Side-chain changes in an antibody Fv directed at ribosome-binding factor A

The target was ribosome-binding factor A from Spirochaetota, or possibly one domain of it: MSEHSQKRIESRVREAVGMLIVSGEIKNPLLNTLVSVTRVVVSKDNAYATVYLSAPIDDHDLECSITALTKAAGFIQKRVGDFLGTRNTPRLTFKADVAVRDGDEINALLDSLRQEREKAGNGE

The starting design was this antibody Fv: VH: EVTLKESGPALVKPTQTLTLTCTFSGFSVSSSNMGAGWIRQPPGKALEWLANIYGKNNKSYNPSLKNRLTISKDTSKNQVVLTMTNMDPVDTATYYCARIQPPALAVWGQGTMVTVSS VL: DIQMTQSPSSLSASVGDRVTITCLASEDIIYLLAWYQQKPGKAPKLLIYAASKLESGVPSRFSGSGSGTDYTLTISSLQPEDFATYYCQQALNYRFTFGGGTKVEIK

The site combined a helical face of the target, running from Arg14 through Glu15, Gly18 and Met19 to Val22 and Ser23, with two stretches of loop and strand, Asn32 to Val37 and Ser54 to Asp58. At the start, the first two light-chain loops and the third heavy-chain loop met the helical face, while the heavy-chain loops and light Tyr94 covered the region around target Leu34 and Pro56. Residues are numbered sequentially along each chain, without an antibody numbering scheme. Every structure and outcome described here was computed, and none was measured.

The first step changed light Ile30 to Phe in CDR-L1, where the isoleucine had rested against target Arg14. The mutation rendered the binder far less potent in its predicted binding, and the starting design was retained. The variant could not be placed reliably on the target, so no contacts were available to explain why the larger ring fared badly in this background.

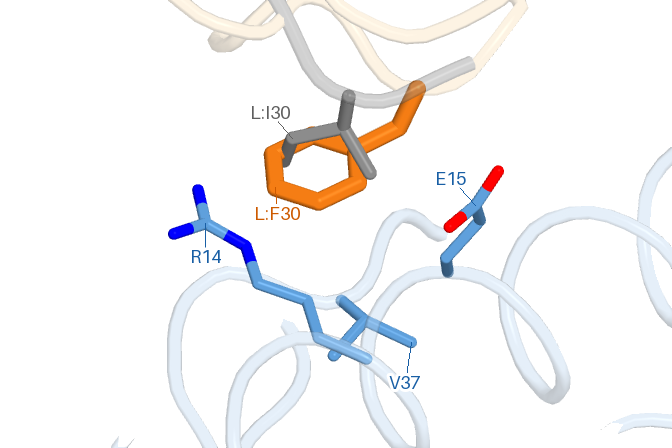
Light Ile30 to Phe beside target Arg14, Glu15 and Val37, with the old side chain in gray, the new one in orange and target residues in blue. Only one of the repeated predictions is pictured each time, with dashes for its possible hydrogen bonds; some don't hold up in repeat predictions, and the text doesn't count them.

The second step combined heavy Asn57 to Ser, heavy Lys59 to Glu and light Tyr94 to Trp. The two CDR-H2 residues had made no steady contact, whereas the CDR-L3 tyrosine had hydrogen-bonded to target Ser36 and the backbone of Leu34 and Ser54 while lying against Ala55 and Pro56. After these mutations, the binder was predicted to hold the target far more loosely than the best design so far, and all were dropped. No dependable binding geometry emerged, and this step could not assign the loss to any one change.

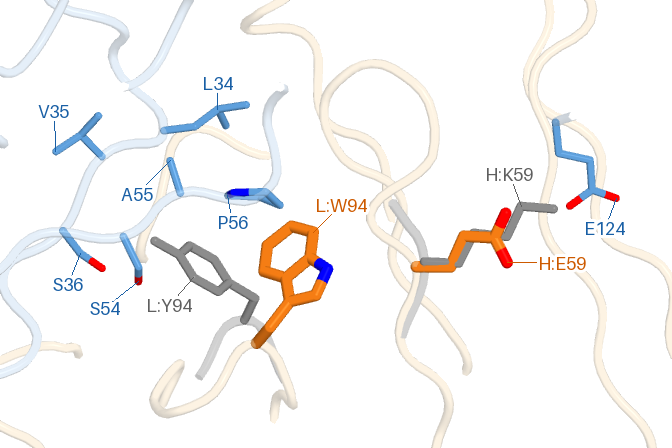
Light Tyr94 to Trp and heavy Lys59 to Glu, laid onto the earlier design's pose, with target Leu34, Ser36, Ser54, Ala55 and Pro56.

Next came light Ser52 to Arg in CDR-L2, where the serine had only grazed target Met19. With arginine in place, the binder appeared in the model to outbind the best design so far, and the mutation was carried forward. Light Arg52 formed a salt bridge with target Glu15 and lay against Met19, and light Tyr31 also gained contact with that glutamate. The long side chain probably suited this spot because its hydrocarbon stem could cover the methionine while its charged tip reached the acid.

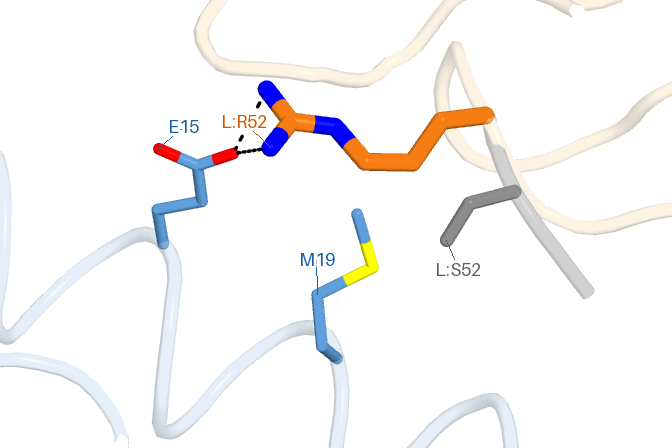
Light Ser52 to Arg, with target Glu15 and Met19.

The fourth step, heavy Tyr54 to Val, replaced a CDR-H2 ring that had packed against target Leu34 and Pro56. In a word, predicted binding was worse, and by a wide margin, so the tyrosine stayed. The variant had no well-defined position on the target. A short, branched valine presumably could not span the nonpolar surface that the ring had covered.

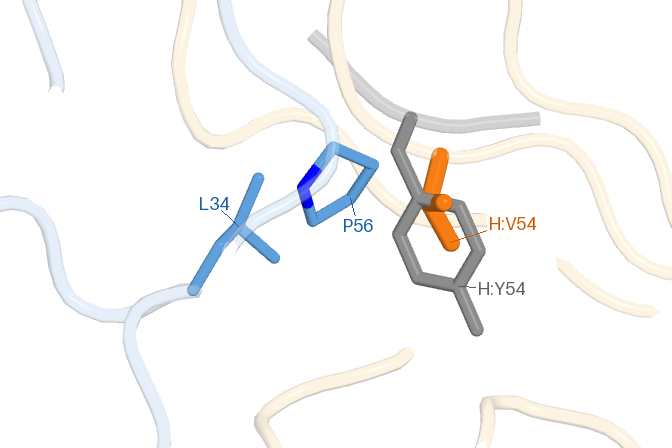
Heavy Tyr54 to Val, with target Leu34 and Pro56.

The fifth step changed heavy Asn58 to Tyr in the same loop. In the best design so far, the asparagine had touched target Pro56 and hydrogen-bonded to its backbone. The mutation made the binder more potent in its computed binding and was kept. The tyrosine still packed against the proline, although the hydrogen bond was gone. Aromatic rings often sit favorably against proline, which may have outweighed the lost polar contact.

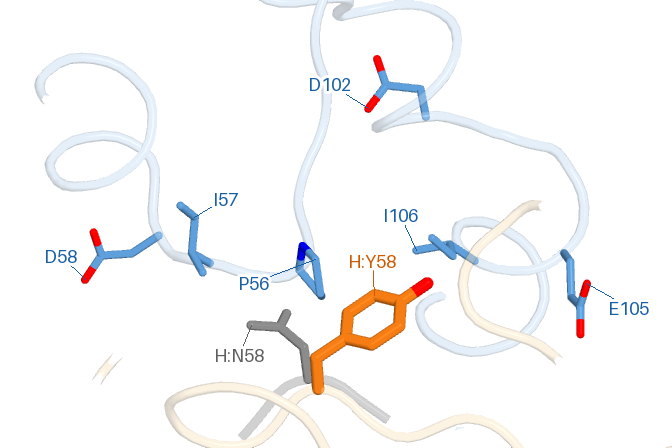
Heavy Asn58 to Tyr, with target residues including Pro56, Ile57 and Asp58.

Heavy Tyr54 to Arg, light Arg52 to Tyr and light Tyr94 to Val were then made together. The old residues had supplied, respectively, the packing against target Leu34 and Pro56, the Glu15 salt bridge and Met19 contact, and the hydrogen bonds to Leu34, Ser36 and Ser54. Afterwards the binder was expected to hold the target much more loosely than the best design so far, which stood unchanged. No credible complex was obtained. Disturbing both parts of the site at once was a likely cause, though the individual costs could not be separated.

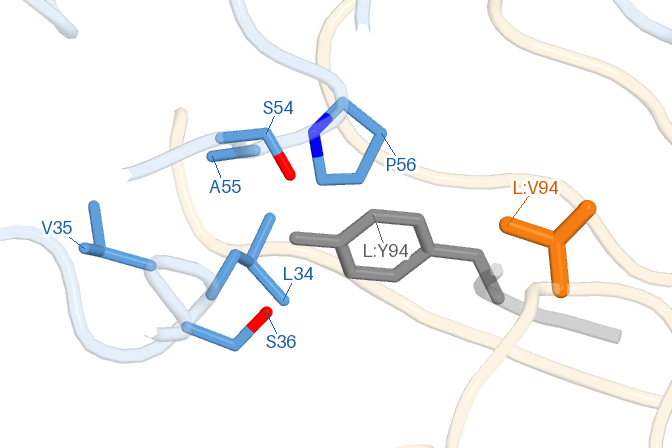
Light Tyr94 to Val, laid onto the earlier design's pose, with target Leu34 to Ser36 and Ser54 to Pro56.

The seventh step, light Ile30 to Val, shortened the side chain resting on target Arg14. With valine in place, the binder appeared to match the best design so far in predicted binding, and the mutation was not adopted. Valine kept the contact with the arginine, suggesting that the extra carbon of isoleucine contributed little.

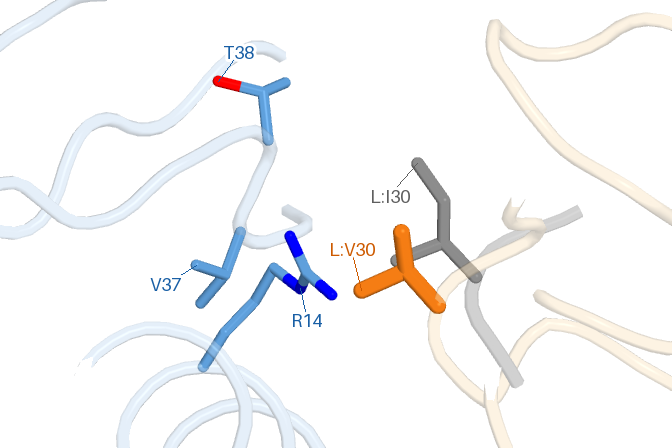
Light Ile30 to Val, with target Arg14, Val37 and Thr38.

The eighth step changed heavy Pro102 to Phe in CDR-H3, where the proline had sat against target Leu34. The prediction could be summed up as better, and this variant became the best design so far. The phenylalanine made only glancing contacts with target Val22, Thr33, Leu34 and Ser36, which did not clearly explain the gain. The ring may have loosely filled space between the helix and the adjoining loop, or removing proline may have relaxed the CDR-H3 backbone.

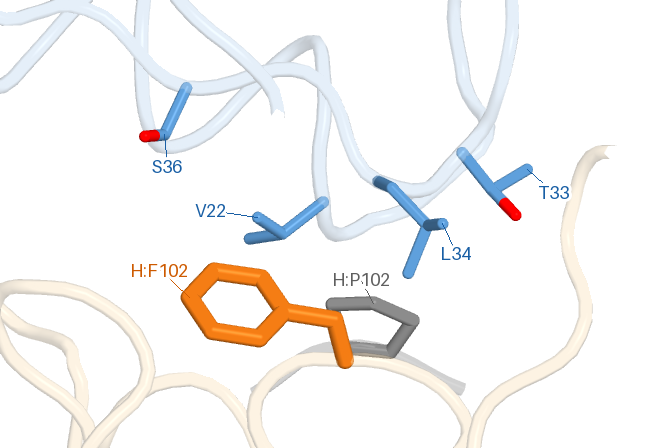
Heavy Pro102 to Phe, with target Val22, Thr33, Leu34 and Ser36.

The ninth step joined heavy Lys56 to Val, heavy Tyr58 to Phe and light Ala50 to Thr. The lysine had lacked a steady partner, the tyrosine had lain on target Pro56, and the alanine had by then only brushed target Met19 and Val22. The mutations rendered the binder far less potent in its modelled binding and were discarded. Heavy Val56 still had no steady contact, heavy Phe58 met target Pro56 and Asp104, and light Thr50 pressed against target Val22. With the contacts largely preserved, neither the cause of the loss nor the responsible mutation was evident.

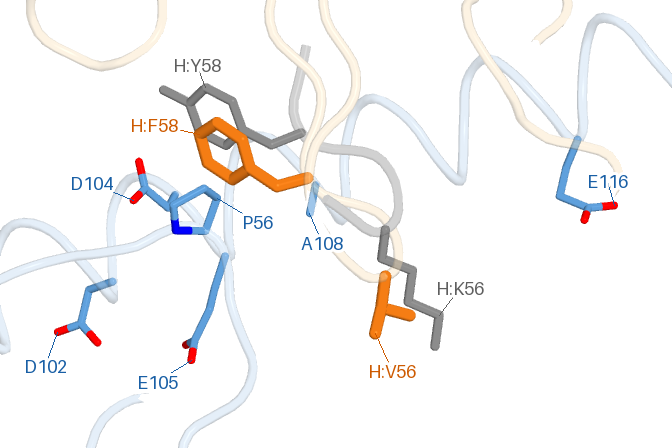
Heavy Tyr58 to Phe and heavy Lys56 to Val, with target residues including Pro56, Asp102, Asp104 and Glu105.

Light Tyr94 to Trp was next made alone, replacing the residue that bonded to target Leu34, Ser36 and Ser54 and covered Ala55 and Pro56. After this mutation, the binder was predicted to hold the target about as tightly as the best design so far, and tyrosine was retained. Tryptophan kept the hydrogen bond to the backbone of target Leu34 and packed against Ser36, Ser54, Ala55 and Pro56, so broader packing may have offset the lost bonds. This suggested that the loss in the second step had involved the heavy-chain mutations or the earlier background.

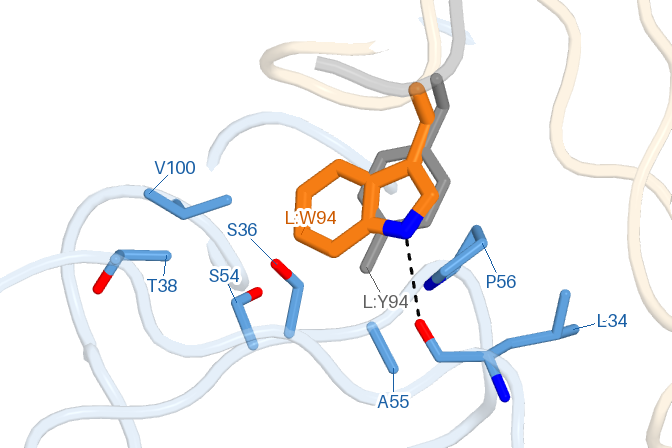
Light Tyr94 to Trp, with target residues including Leu34, Ser36, Ser54, Ala55 and Pro56.

The eleventh step changed light Lys53 to Asn in CDR-L2, where the lysine by this stage formed a salt bridge with target Glu25. With asparagine in place, computed binding appeared level with that of the best design so far, and the mutation was set aside. The asparagine lost the salt bridge and merely skimmed target Met19. The ion pair therefore seemed to be worth little, as is common where water competes for the charges.

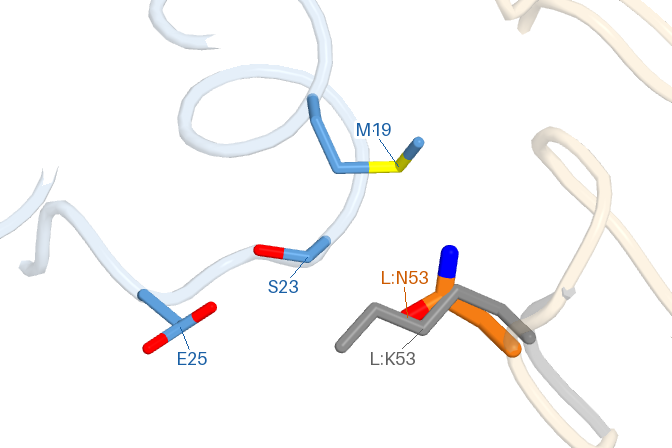
Light Lys53 to Asn, with target Met19, Ser23 and Glu25.

The twelfth step combined heavy Asn57 to Asp, light Ile30 to Phe and light Lys53 to Leu. The asparagine had made no steady contact, the isoleucine had leaned on target Arg14, and the lysine had paired with target Glu25. In a word, predicted binding was better, and all three were carried forward. Heavy Asp57 remained without a steady partner, light Phe30 lay against target Arg14, and light Leu53 packed against target Met19 and Ser23. Trading a dispensable salt bridge for nonpolar packing was a plausible reason, but no variant isolated it. The phenylalanine that had fared so poorly in the first step was accommodated here, so its effect apparently depended on the surrounding sequence.

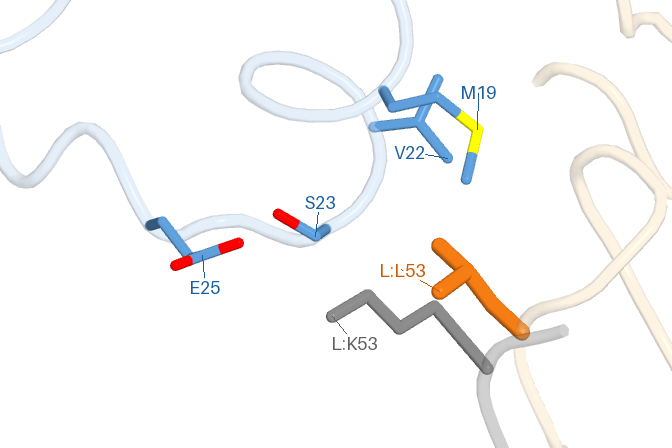
Light Lys53 to Leu, with target Met19, Val22, Ser23 and Glu25.

Heavy Asn33 to Gln, heavy Pro103 to Leu and light Tyr31 to Phe followed together. The CDR-H1 asparagine had hydrogen-bonded to target Thr33, the CDR-H3 proline had rested on Val22, and the CDR-L1 tyrosine had covered Glu15, Gly18 and Met19. The mutations left the binder far less potent in its predicted binding, and none was kept. The Fv shifted on the target. Heavy Gln33 bonded to target Thr33 and touched Asn32, and light Tyr94 gained a bond to the backbone of target Ala55. However, heavy Leu103 left target Val22 and scarcely reached Ser36, while light Phe31 lost target Gly18. Poorer seating on the helix may have outweighed the added hydrogen bonds, although no single mutation could be blamed.

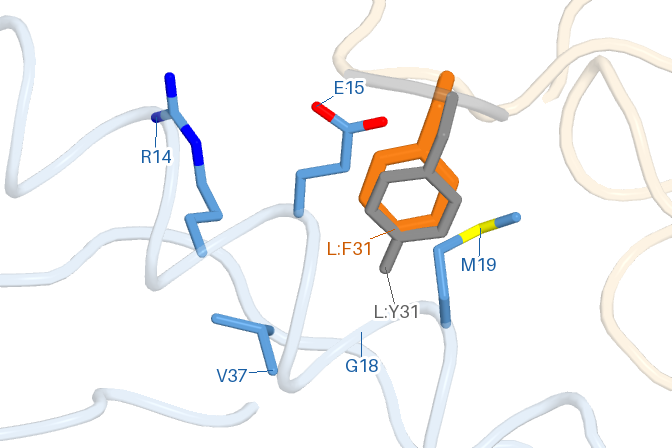
Light Tyr31 to Phe, with target Arg14, Glu15, Gly18, Met19 and Val37.

The fourteenth step changed light Tyr94 to Asn. The tyrosine had bonded to the backbone of target Leu34, Ser36 and Ser54 and to the Ser36 side chain, with its ring against Ala55 and Pro56. After the mutation, the binder was predicted to hold the target far more loosely than the best design so far, and the tyrosine stayed. The variant found no reliable placement. Asparagine can form hydrogen bonds, but it probably lacked the reach and broad surface shared by tyrosine and tryptophan.

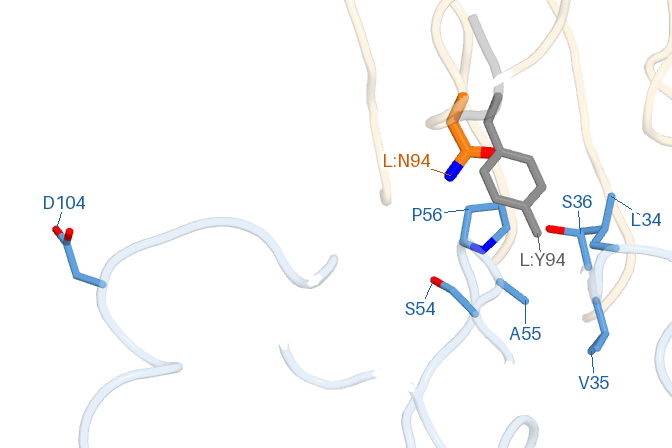
Light Tyr94 to Asn, with target residues including Leu34, Ser36, Ser54, Ala55 and Pro56.

The best design overall came from the twelfth step and was predicted to bind far better than the start. It carried heavy Asn57 to Asp, Asn58 to Tyr and Pro102 to Phe, together with light Ile30 to Phe, Ser52 to Arg and Lys53 to Leu.

Its sequence was: VH: EVTLKESGPALVKPTQTLTLTCTFSGFSVSSSNMGAGWIRQPPGKALEWLANIYGKDYKSYNPSLKNRLTISKDTSKNQVVLTMTNMDPVDTATYYCARIQFPALAVWGQGTMVTVSS VL: DIQMTQSPSSLSASVGDRVTITCLASEDIFYLLAWYQQKPGKAPKLLIYAARLLESGVPSRFSGSGSGTDYTLTISSLQPEDFATYYCQQALNYRFTFGGGTKVEIK

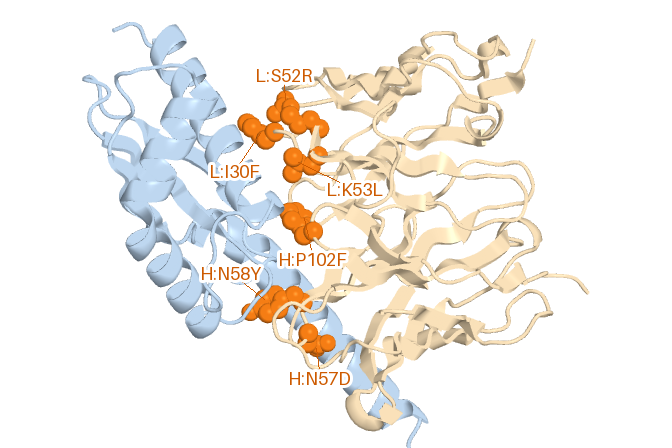
The whole final complex, with the target in pale blue, the binder in pale orange and the side chains that differ from the start as orange spheres.

Around target Leu34 and Pro56, the predictions favored aromatic side chains: tyrosine at heavy 54 and 58, phenylalanine at heavy 102, and a large ring able to donate a hydrogen bond, tyrosine or tryptophan, at light 94. On the helical face they favored arginine at light 52, reaching target Glu15 across Met19, and accepted nonpolar residues at light 30 against target Arg14, although phenylalanine there depended on context. Light 53 did not need its charge, and leucine there belonged to a favored combination. The best design also kept light Tyr31 and heavy Pro103 against the helix and heavy Asn33 bonded to target Thr33, and changing these together was costly. Among single changes, the predictions strongly disfavored small side chains at heavy 54 and light 94, and across the series they favored close packing on both parts of the site over the mere addition of hydrogen bonds.